# A nanobody against a DUF3253 domain-containing protein

A tryptophan in a loop is the landmark of this site on the target, a DUF3253 domain-containing protein. The site also includes short strands bearing hydrophobic and charged side chains, and the polar end of a helix. All structures and binding outcomes here are computational predictions, not experimental measurements.

Target: MTTILHSPTLDSILMVEEALQHMNYPKKTELWKALPKKMMYQTFCLIIDYLEQSGKLLMDKDGRIVWTWNPTMIKKIQKPGVKLR

Starting nanobody: QVQLVESGGGLVQAGGSLRLSCAASGLTGTILNMGWFRQAPGKEREFVAAINSVGNTRYADSVKGRFTISRDNSKNTQYLQMNSLKPEDTAVYYCAAGVLRRGSGGRYVAYWGQGTQVTVSS

Predicted structure:
């Protein structure tokens, strides 16, 4: 039997990203509780793992989180007519 | 095995400058994020600065315009240039690196230094 693992939706990932960008160095649980919509903690943890492995956040050893991604730079790279080099 | 070694801490007068270094050795993958955190006596650890693999930087509001983070990928080393230092910057500074190891699974591991003392006297 093959179990299909549920991936987080794009909307749920974006929700976590947006919430984190407006918080100052929150604990993982503080971020989870501050989400505008309820999310299972296991799903939230998958999103955090994904964001960390994608280089968008850095977690300290006490579980507090820093958003490291620069949306302005990403917008420049992805603008119509701008190619990644 | 990966090891992070901080250097460059010390005692400095207010208004002075210090440059912290954090060299990573033993890497078997790509450093995605590098950063600095600090903790003063009796206070919670706070974020200072971070830089990712494409050069995006992030700074705490308290250090913007005074501190500059950079990295030298050829040496797996990050630097924190601290200018216009204030007594409030006194803390133990910890470097960190998030590494995506190559191979099966693309495993992510975060590493931490042991810290270096920065003391700013008035």
């Amino acid at each position: 039997m093959t179990t299909i693992l549920h991936s987080p939706t794009l909307d749920s990932i974006l929700m976590v990203e947006e919430a984190l960008q407006h918080m100052n160095y929150p604990k993982k649980t503080e971020l989870w509780k501050a989400l505008p919509k309820k999310m299972m903690y296991q799903t939230f943890c998958l999103i955090i793992d994904y964001l960390e492995q994608s280089g968008k956040l850095l977690m300290d050893k006490d579980g507090r989180i820093v958003w490291t991604w620069n949306p302005t730079m990403i917008k420049k790279i992805q603008k119509p007519g701008v190619k990644l080099r | 095995q990966v090891q992070l070694v901080e250097s460059g801490g010390g005692l400095v007068q207010a208004g002075g400058s210090l440059r912290l270094s954090c060299a990573a050795s033993g890497l078997t993958g790509t450093i995605l994020n590098m950063g600095w955190f600090r903790q003063a006596p009796g206070k919670e650890r706070e974020f200072v600065a971070a830089i990712n693999s494409v050069g995006n930087t992030r700074y705490a509001d308290s250090v913007k315009g005074r501190f500059t983070i950079s990295r030298d990928n050829s040496k797996n080393t990050q630097y924190l240039q601290m200018n216009s230092l204030k007594p409030e910057d006194t803390a133990v500074y910890y470097c960190a690196a998030g590494v995506l190891r190559r191979g099966s699974g693309g495993r992510y591991v975060a590493y931490w230094g042991q810290g270096t003392q920065v003391t700013v006297s008035s």

Numbering runs sequentially along each chain, not by an antibody scheme. Each round edited the parent, the best nanobody so far.

## Round 1: V54G/Y108S

The model suggested that V54G/Y108S left affinity lower than before. The binder's Val54, in CDR2, had made no steady contact, while its CDR3 Tyr108 had rested against target Glu52 and Gln53. The variant could not be placed reliably. Losing the aromatic ring may have mattered, as may glycine's flexibility.

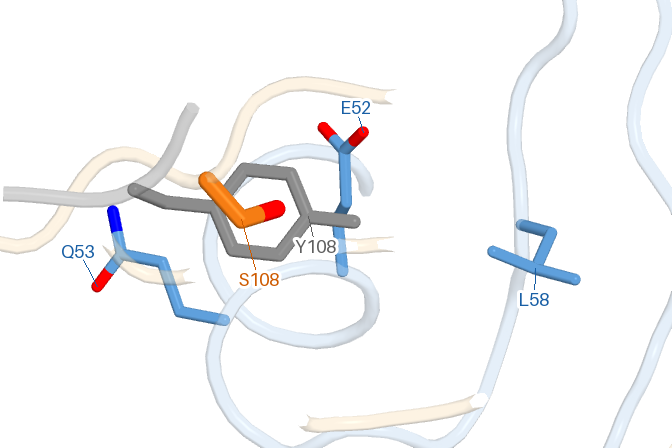
Y108S near target Glu52, Gln53 and Leu58, with the old side chain gray, the new one orange and target residues blue. Each close-up shows one of several predicted models, with close polar atoms joined by dashes; the text goes by what most predictions agree on, which may be fewer bonds.

## Round 2: R58H

From what the model said, R58H likely diminished binding. The binder's Arg58, in CDR2, had hydrogen-bonded to the backbone of target Trp67. Histidine, shorter and mostly neutral, gave no dependable pose and perhaps could not reach that strand.

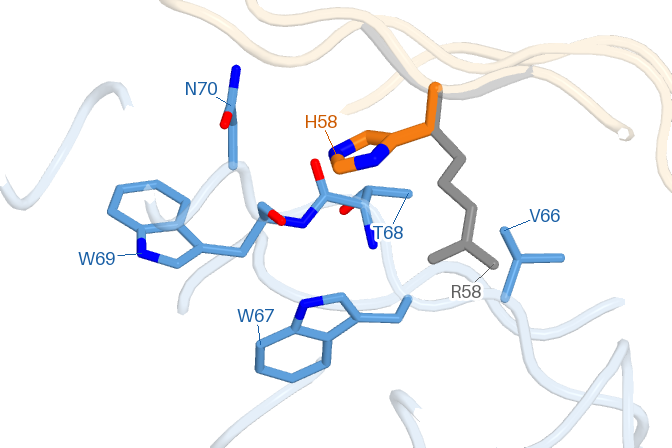
R58H, overlaid on the parent's pose, beside target Val66 to Asn70.

## Round 3: R58K

The R58K edit boosted predicted affinity and was carried forward. Lysine lay against target Val66 in place of arginine's bond to Trp67, and the binder's framework Arg45 lost its salt bridge to target Asp60. These contacts do not readily explain the gain, though a slimmer, flexible cation may have fitted the strand better.

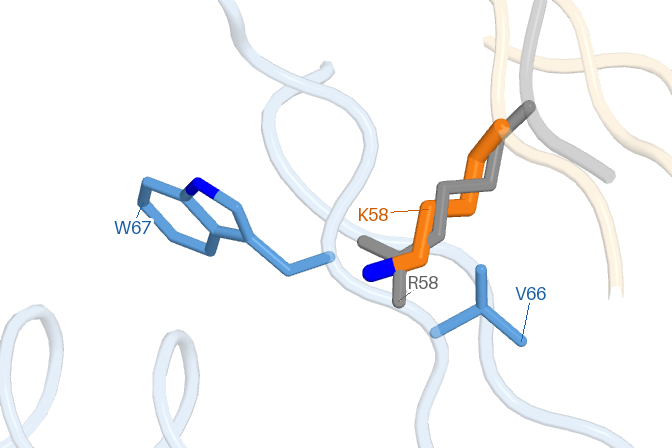
R58K beside target Val66 and Trp67.

## Round 4: N33Q/N56E

With N33Q/N56E, the modelled complex weakened greatly. The binder's Asn33, in CDR1, had hydrogen-bonded to target Thr68 and the backbone of Gly55 and Leu57. Its CDR2 Asn56 had lain against target Trp69 and bonded to the Asn70 backbone. No clear binding mode remained. Backbone hydrogen bonds demand precise geometry, which either longer side chain could have upset.

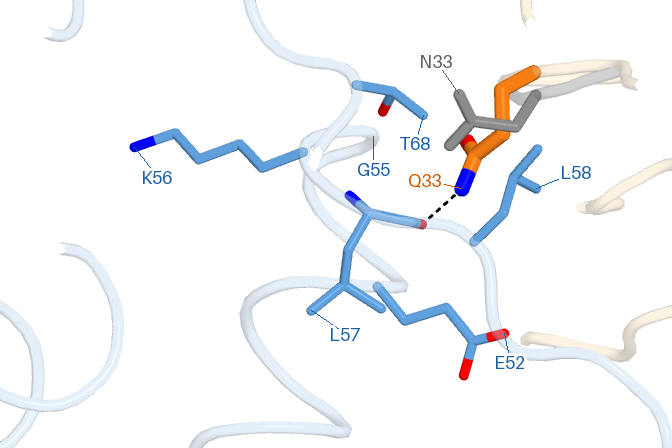
N33Q among target Gly55, Leu57, Leu58 and Thr68.

## Round 5: N56G/Y108N

The model put the affinity of N56G/Y108N far below the parent's, and its placement was uncertain. Glycine removed the binder amide that had met target Trp69 and Asn70, and asparagine replaced the ring that had covered target Glu52 and Gln53. Both edits gave up contact surface, so neither can be singled out.

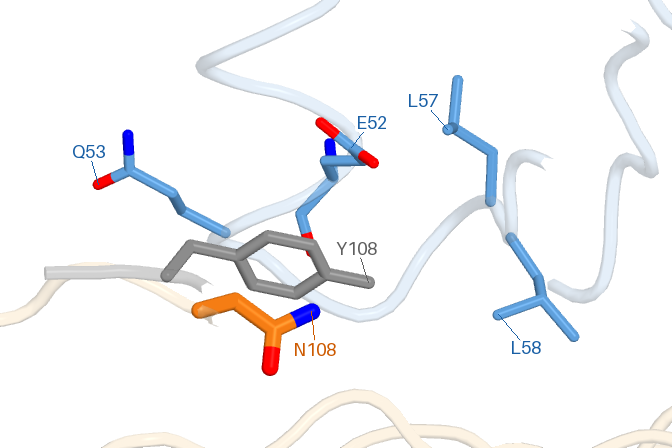
Y108N, overlaid on the parent's pose, near target Glu52 and Gln53.

## Round 6: L32R/N52E

By the model's account, L32R/N52E likely diminished binding sharply. The binder's CDR1 Leu32 had leaned on target Gln53 and Gly55, and its CDR2 Asn52 had hydrogen-bonded to the backbone of target Thr68. The new contacts could not be established. Glutamate lacks asparagine's side-chain hydrogen-bond donor, a possible cause, although arginine may also have fitted poorly.

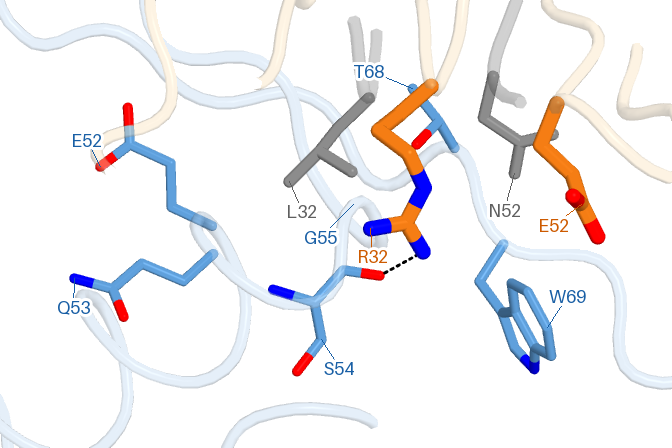
L32R/N52E near target Gln53, Gly55 and Thr68.

## Round 7: V54F/N56K

The V54F/N56K pair severely compromised predicted affinity. In this parent, the binder's Val54 and Asn56 both touched target Trp69, with Asn56 also bonded to the Asn70 backbone. The variant found no convincing pose. Two larger side chains may have crowded the tryptophan's loop.

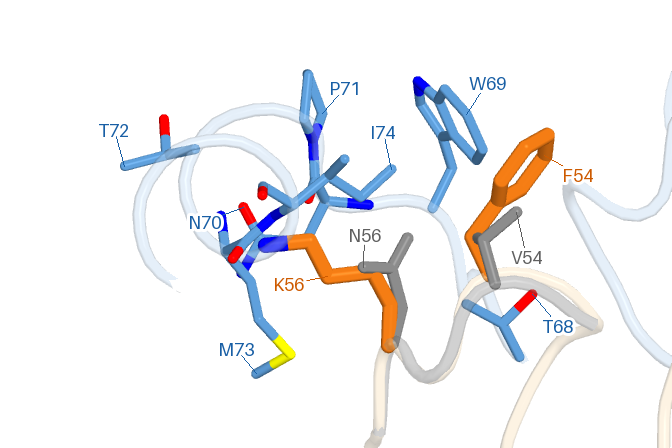
V54F/N56K, overlaid on the parent's pose, near target Trp69 and Asn70.

## Round 8: N33R/L100Y

After N33R/L100Y, the computed complex weakened markedly and its arrangement became unclear. The binder's Leu100, in CDR3, had only grazed target Gln53, whereas its Asn33 had bridged target Gly55, Leu57 and Thr68. Arginine was plausibly too long for that network, but the tyrosine's effect was not isolated.

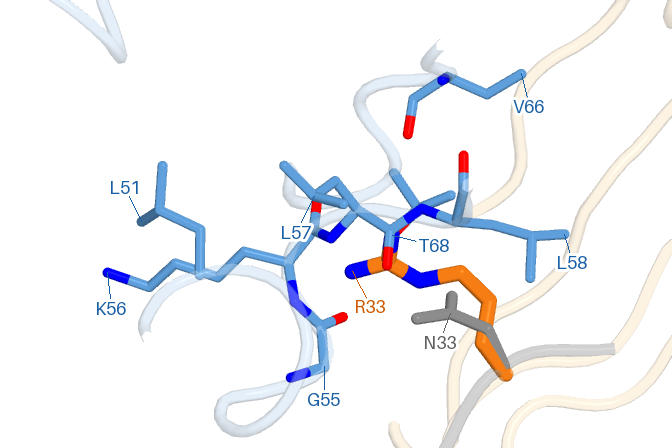
N33R, overlaid on the parent's pose, near target Gly55, Leu57 and Thr68.

## Round 9: N52K/N56F

The model suggested that N52K/N56F left affinity much lower. The two binder asparagines had hydrogen-bonded to the target backbone at Thr68 and Asn70, respectively, and without them no trustworthy pose emerged. Phenylalanine has no polar side-chain group, and lysine carries its donor farther out, so both bonds were probably hard to preserve.

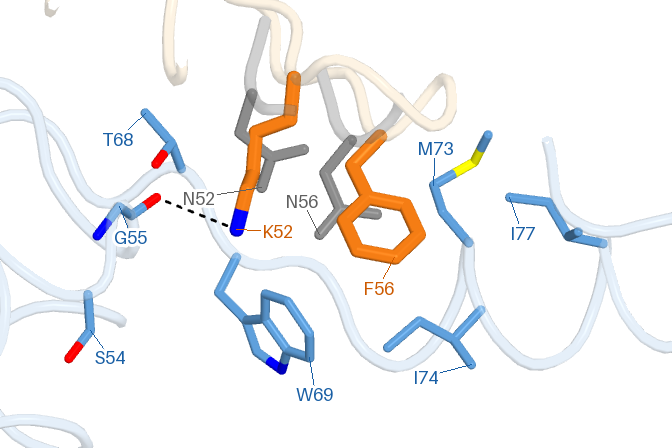
N52K/N56F near target Thr68, Trp69 and Met73.

## Round 10: L32K/S53W

From what the model said, L32K/S53W likely enhanced binding, and both edits were kept. The binder's Lys32 retained leucine's contacts with target Gln53 and Gly55 and added Ser54. In CDR2, Ser53 had lacked a steady partner, but tryptophan hydrogen-bonded to the backbone of target Ser54. Its ring NH could suit exposed carbonyls at a helix end, although either edit may account for the gain.

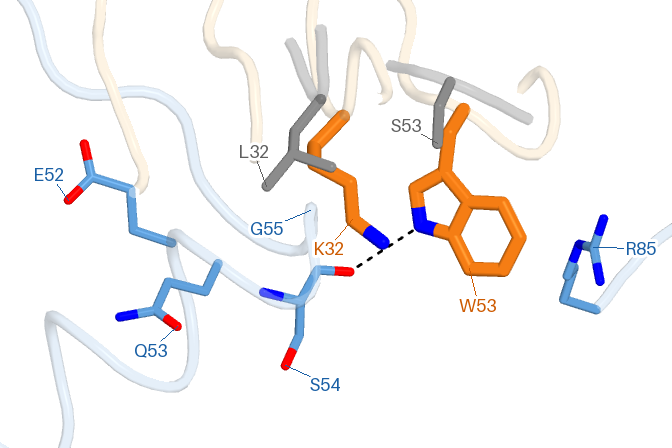
L32K/S53W beside target Gln53, Ser54 and Gly55.

## Round 11: K58Y/Y108F

The K58Y/Y108F edits cut predicted affinity steeply and left the pose unresolved. In this parent, the binder's Lys58 both touched target Val66 and bonded to the Trp67 backbone, a dual role that a rigid ring might struggle to fill. Phenylalanine preserved the binder ring that had faced target Glu52 and Gln53, but removed its hydroxyl.

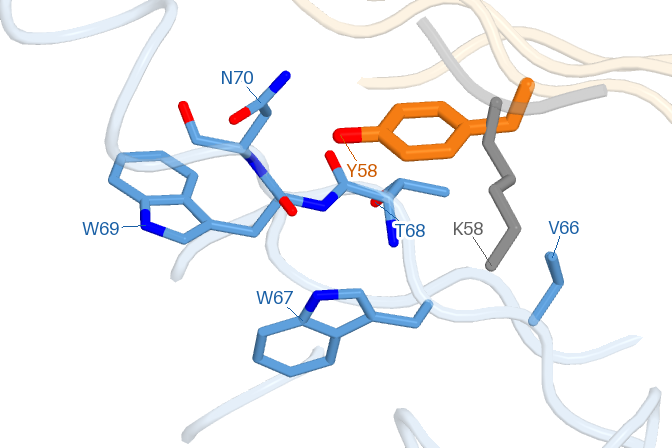
K58Y beside target Val66 to Asn70.

## Round 12: N56A/L100W

Owing to N56A/L100W, the modelled complex weakened greatly, with no reliable placement. Alanine could not reproduce the side-chain hydrogen bonding available to the binder's Asn56 at target Asn70. Tryptophan added bulk where the binder's Leu100 had merely brushed target Gln53. Either change could have been responsible.

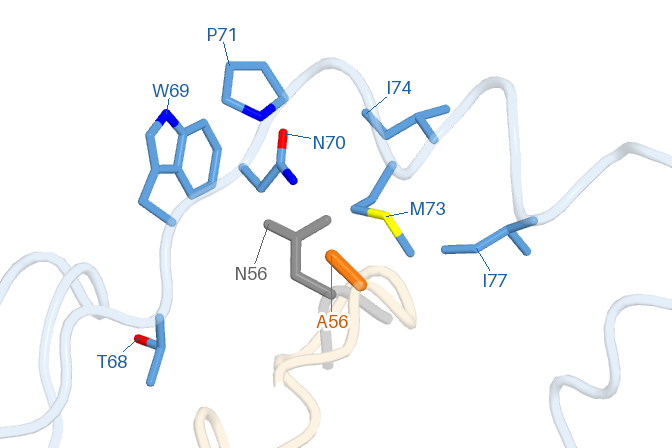
N56A near target Trp69, Asn70 and Pro71.

## Round 13: K32T/A110K

The model suggested that K32T/A110K left affinity higher, and this variant became the parent. The binder's Thr32 touched the helix end more lightly than lysine had. In CDR3, Ala110 had made no steady contact, but Lys110 formed a salt bridge with target Glu52 and a hydrogen bond to the Met59 backbone. The binder's Tyr108 also gained a hydrogen bond to Glu52. This network seems the likelier source of the gain, though the edits were not separated.

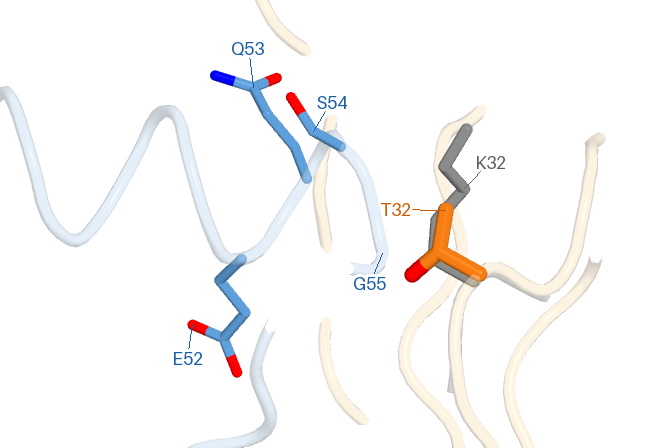
K32T beside target Glu52, Gln53, Ser54 and Gly55.

## Round 14: G55R/L100M

According to the model, G55R/L100M likely diminished binding. The binder's CDR2 Gly55 had skimmed target Met73 and Ile77, whereas arginine found no stable partner, and the neighboring Asn56 lost contact with target Trp69. The binder's Met100 rested on target Gln53 as leucine had. The contacts therefore pointed, tentatively, to a disturbed CDR2.

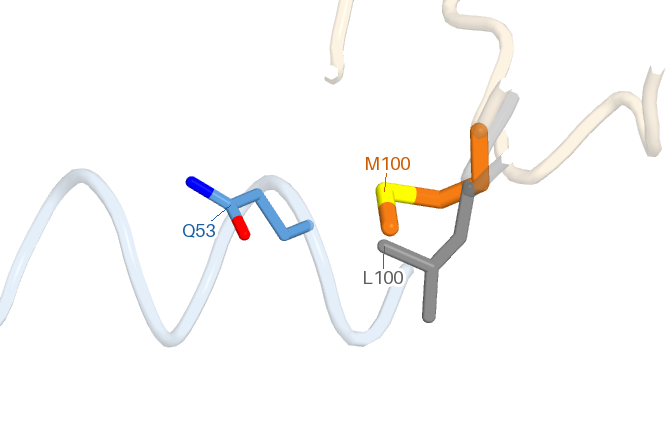
L100M beside target Gln53.

## Round 15: L100S/K110L

The L100S/K110L pair heavily compromised predicted affinity. The binder's Ser100 barely reached target Gln53, on which leucine had rested. Its Leu110 touched target Asp60 but gave up lysine's salt bridge to Glu52 and bond to Met59, and the Tyr108 hydrogen bond to Glu52 vanished too. This supported the value of a cation here, although lost packing at binder position 100 may have contributed.

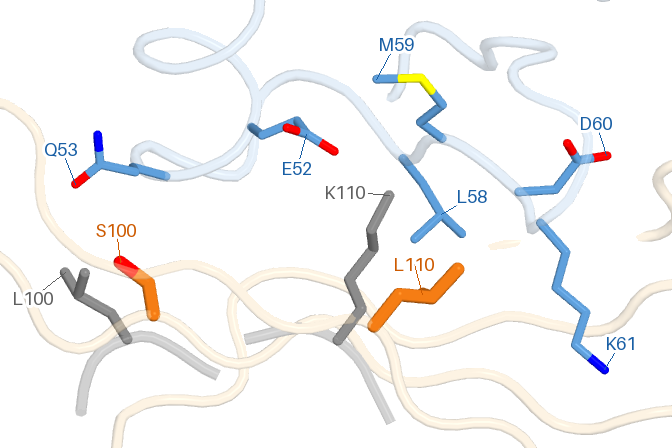
L100S/K110L near target Glu52, Gln53, Met59 and Asp60.

## Round 16: N56K/K58R

With N56K/K58R, the computed complex weakened greatly and had no well-defined pose. The binder's Asn56 had engaged target Trp69 and Asn70, and its Lys58 had lain against target Val66. Arginine had fared worse than lysine in round 3, so losing the asparagine may have compounded that cost.

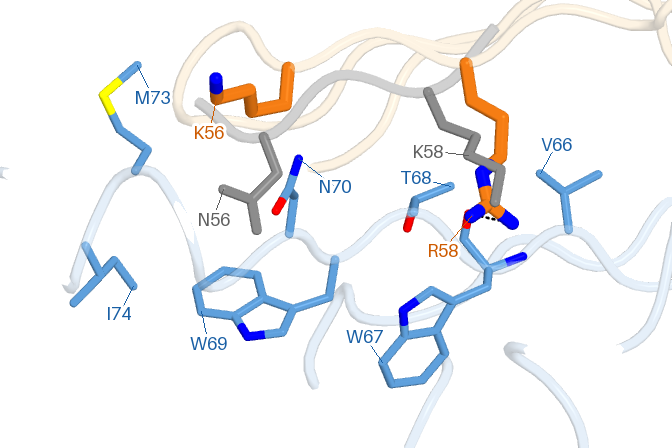
N56K/K58R near target Val66, Trp67, Trp69 and Asn70.

## What the predictions favor

The best design came from round 13 and carried L32T/S53W/R58K/A110K relative to the start. Its predicted binding was far better, although the modelled interface was only moderately certain.

Final nanobody: QVQLVESGGGLVQAGGSLRLSCAASGLTGTITNMGWFRQAPGKEREFVAAINWVGNTKYADSVKGRFTISRDNSKNTQYLQMNSLKPEDTAVYYCAAGVLRRGSGGRYVKYWGQGTQVTVSS

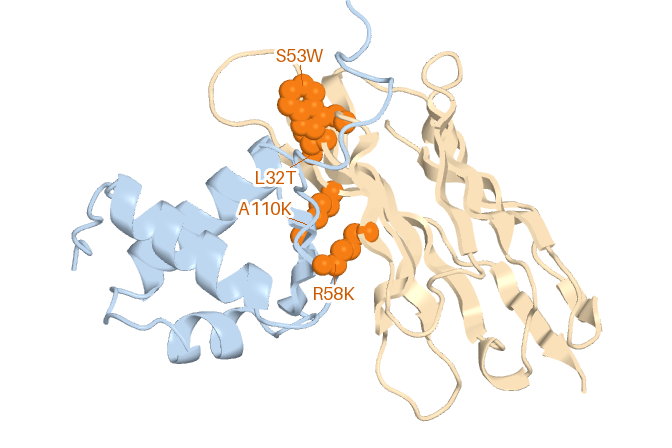
The final complex, with the target pale blue, the binder pale orange and side chains that differ from the start as orange spheres.

The predictions favor compact amides facing the target's backbone: binder Asn33 at Gly55 and Leu57, Asn52 at Gly55 and Thr68, and Asn56 at Asn70. Every variant replacing one fared far worse, though always with a second edit. At the target's helix end, they favor binder Lys110 and Tyr108 around Glu52, Leu100 against Gln53, and Trp53 bonding to Ser54. Beside target Val66, lysine at binder position 58 outperformed arginine, which outperformed histidine.

The binder's framework, never edited, supplied the rest: Phe37 and Phe47 against target Tyr25, Leu58 and Val66, Trp112 against Asp60 and Lys61, and salt bridges from Glu44 to target Arg64 and from Arg45 to target Asp62. The predictions argue against resizing the asparagines, adding bulk at binder positions 54 to 56 near target Trp69, or removing the positive charge beside target Glu52.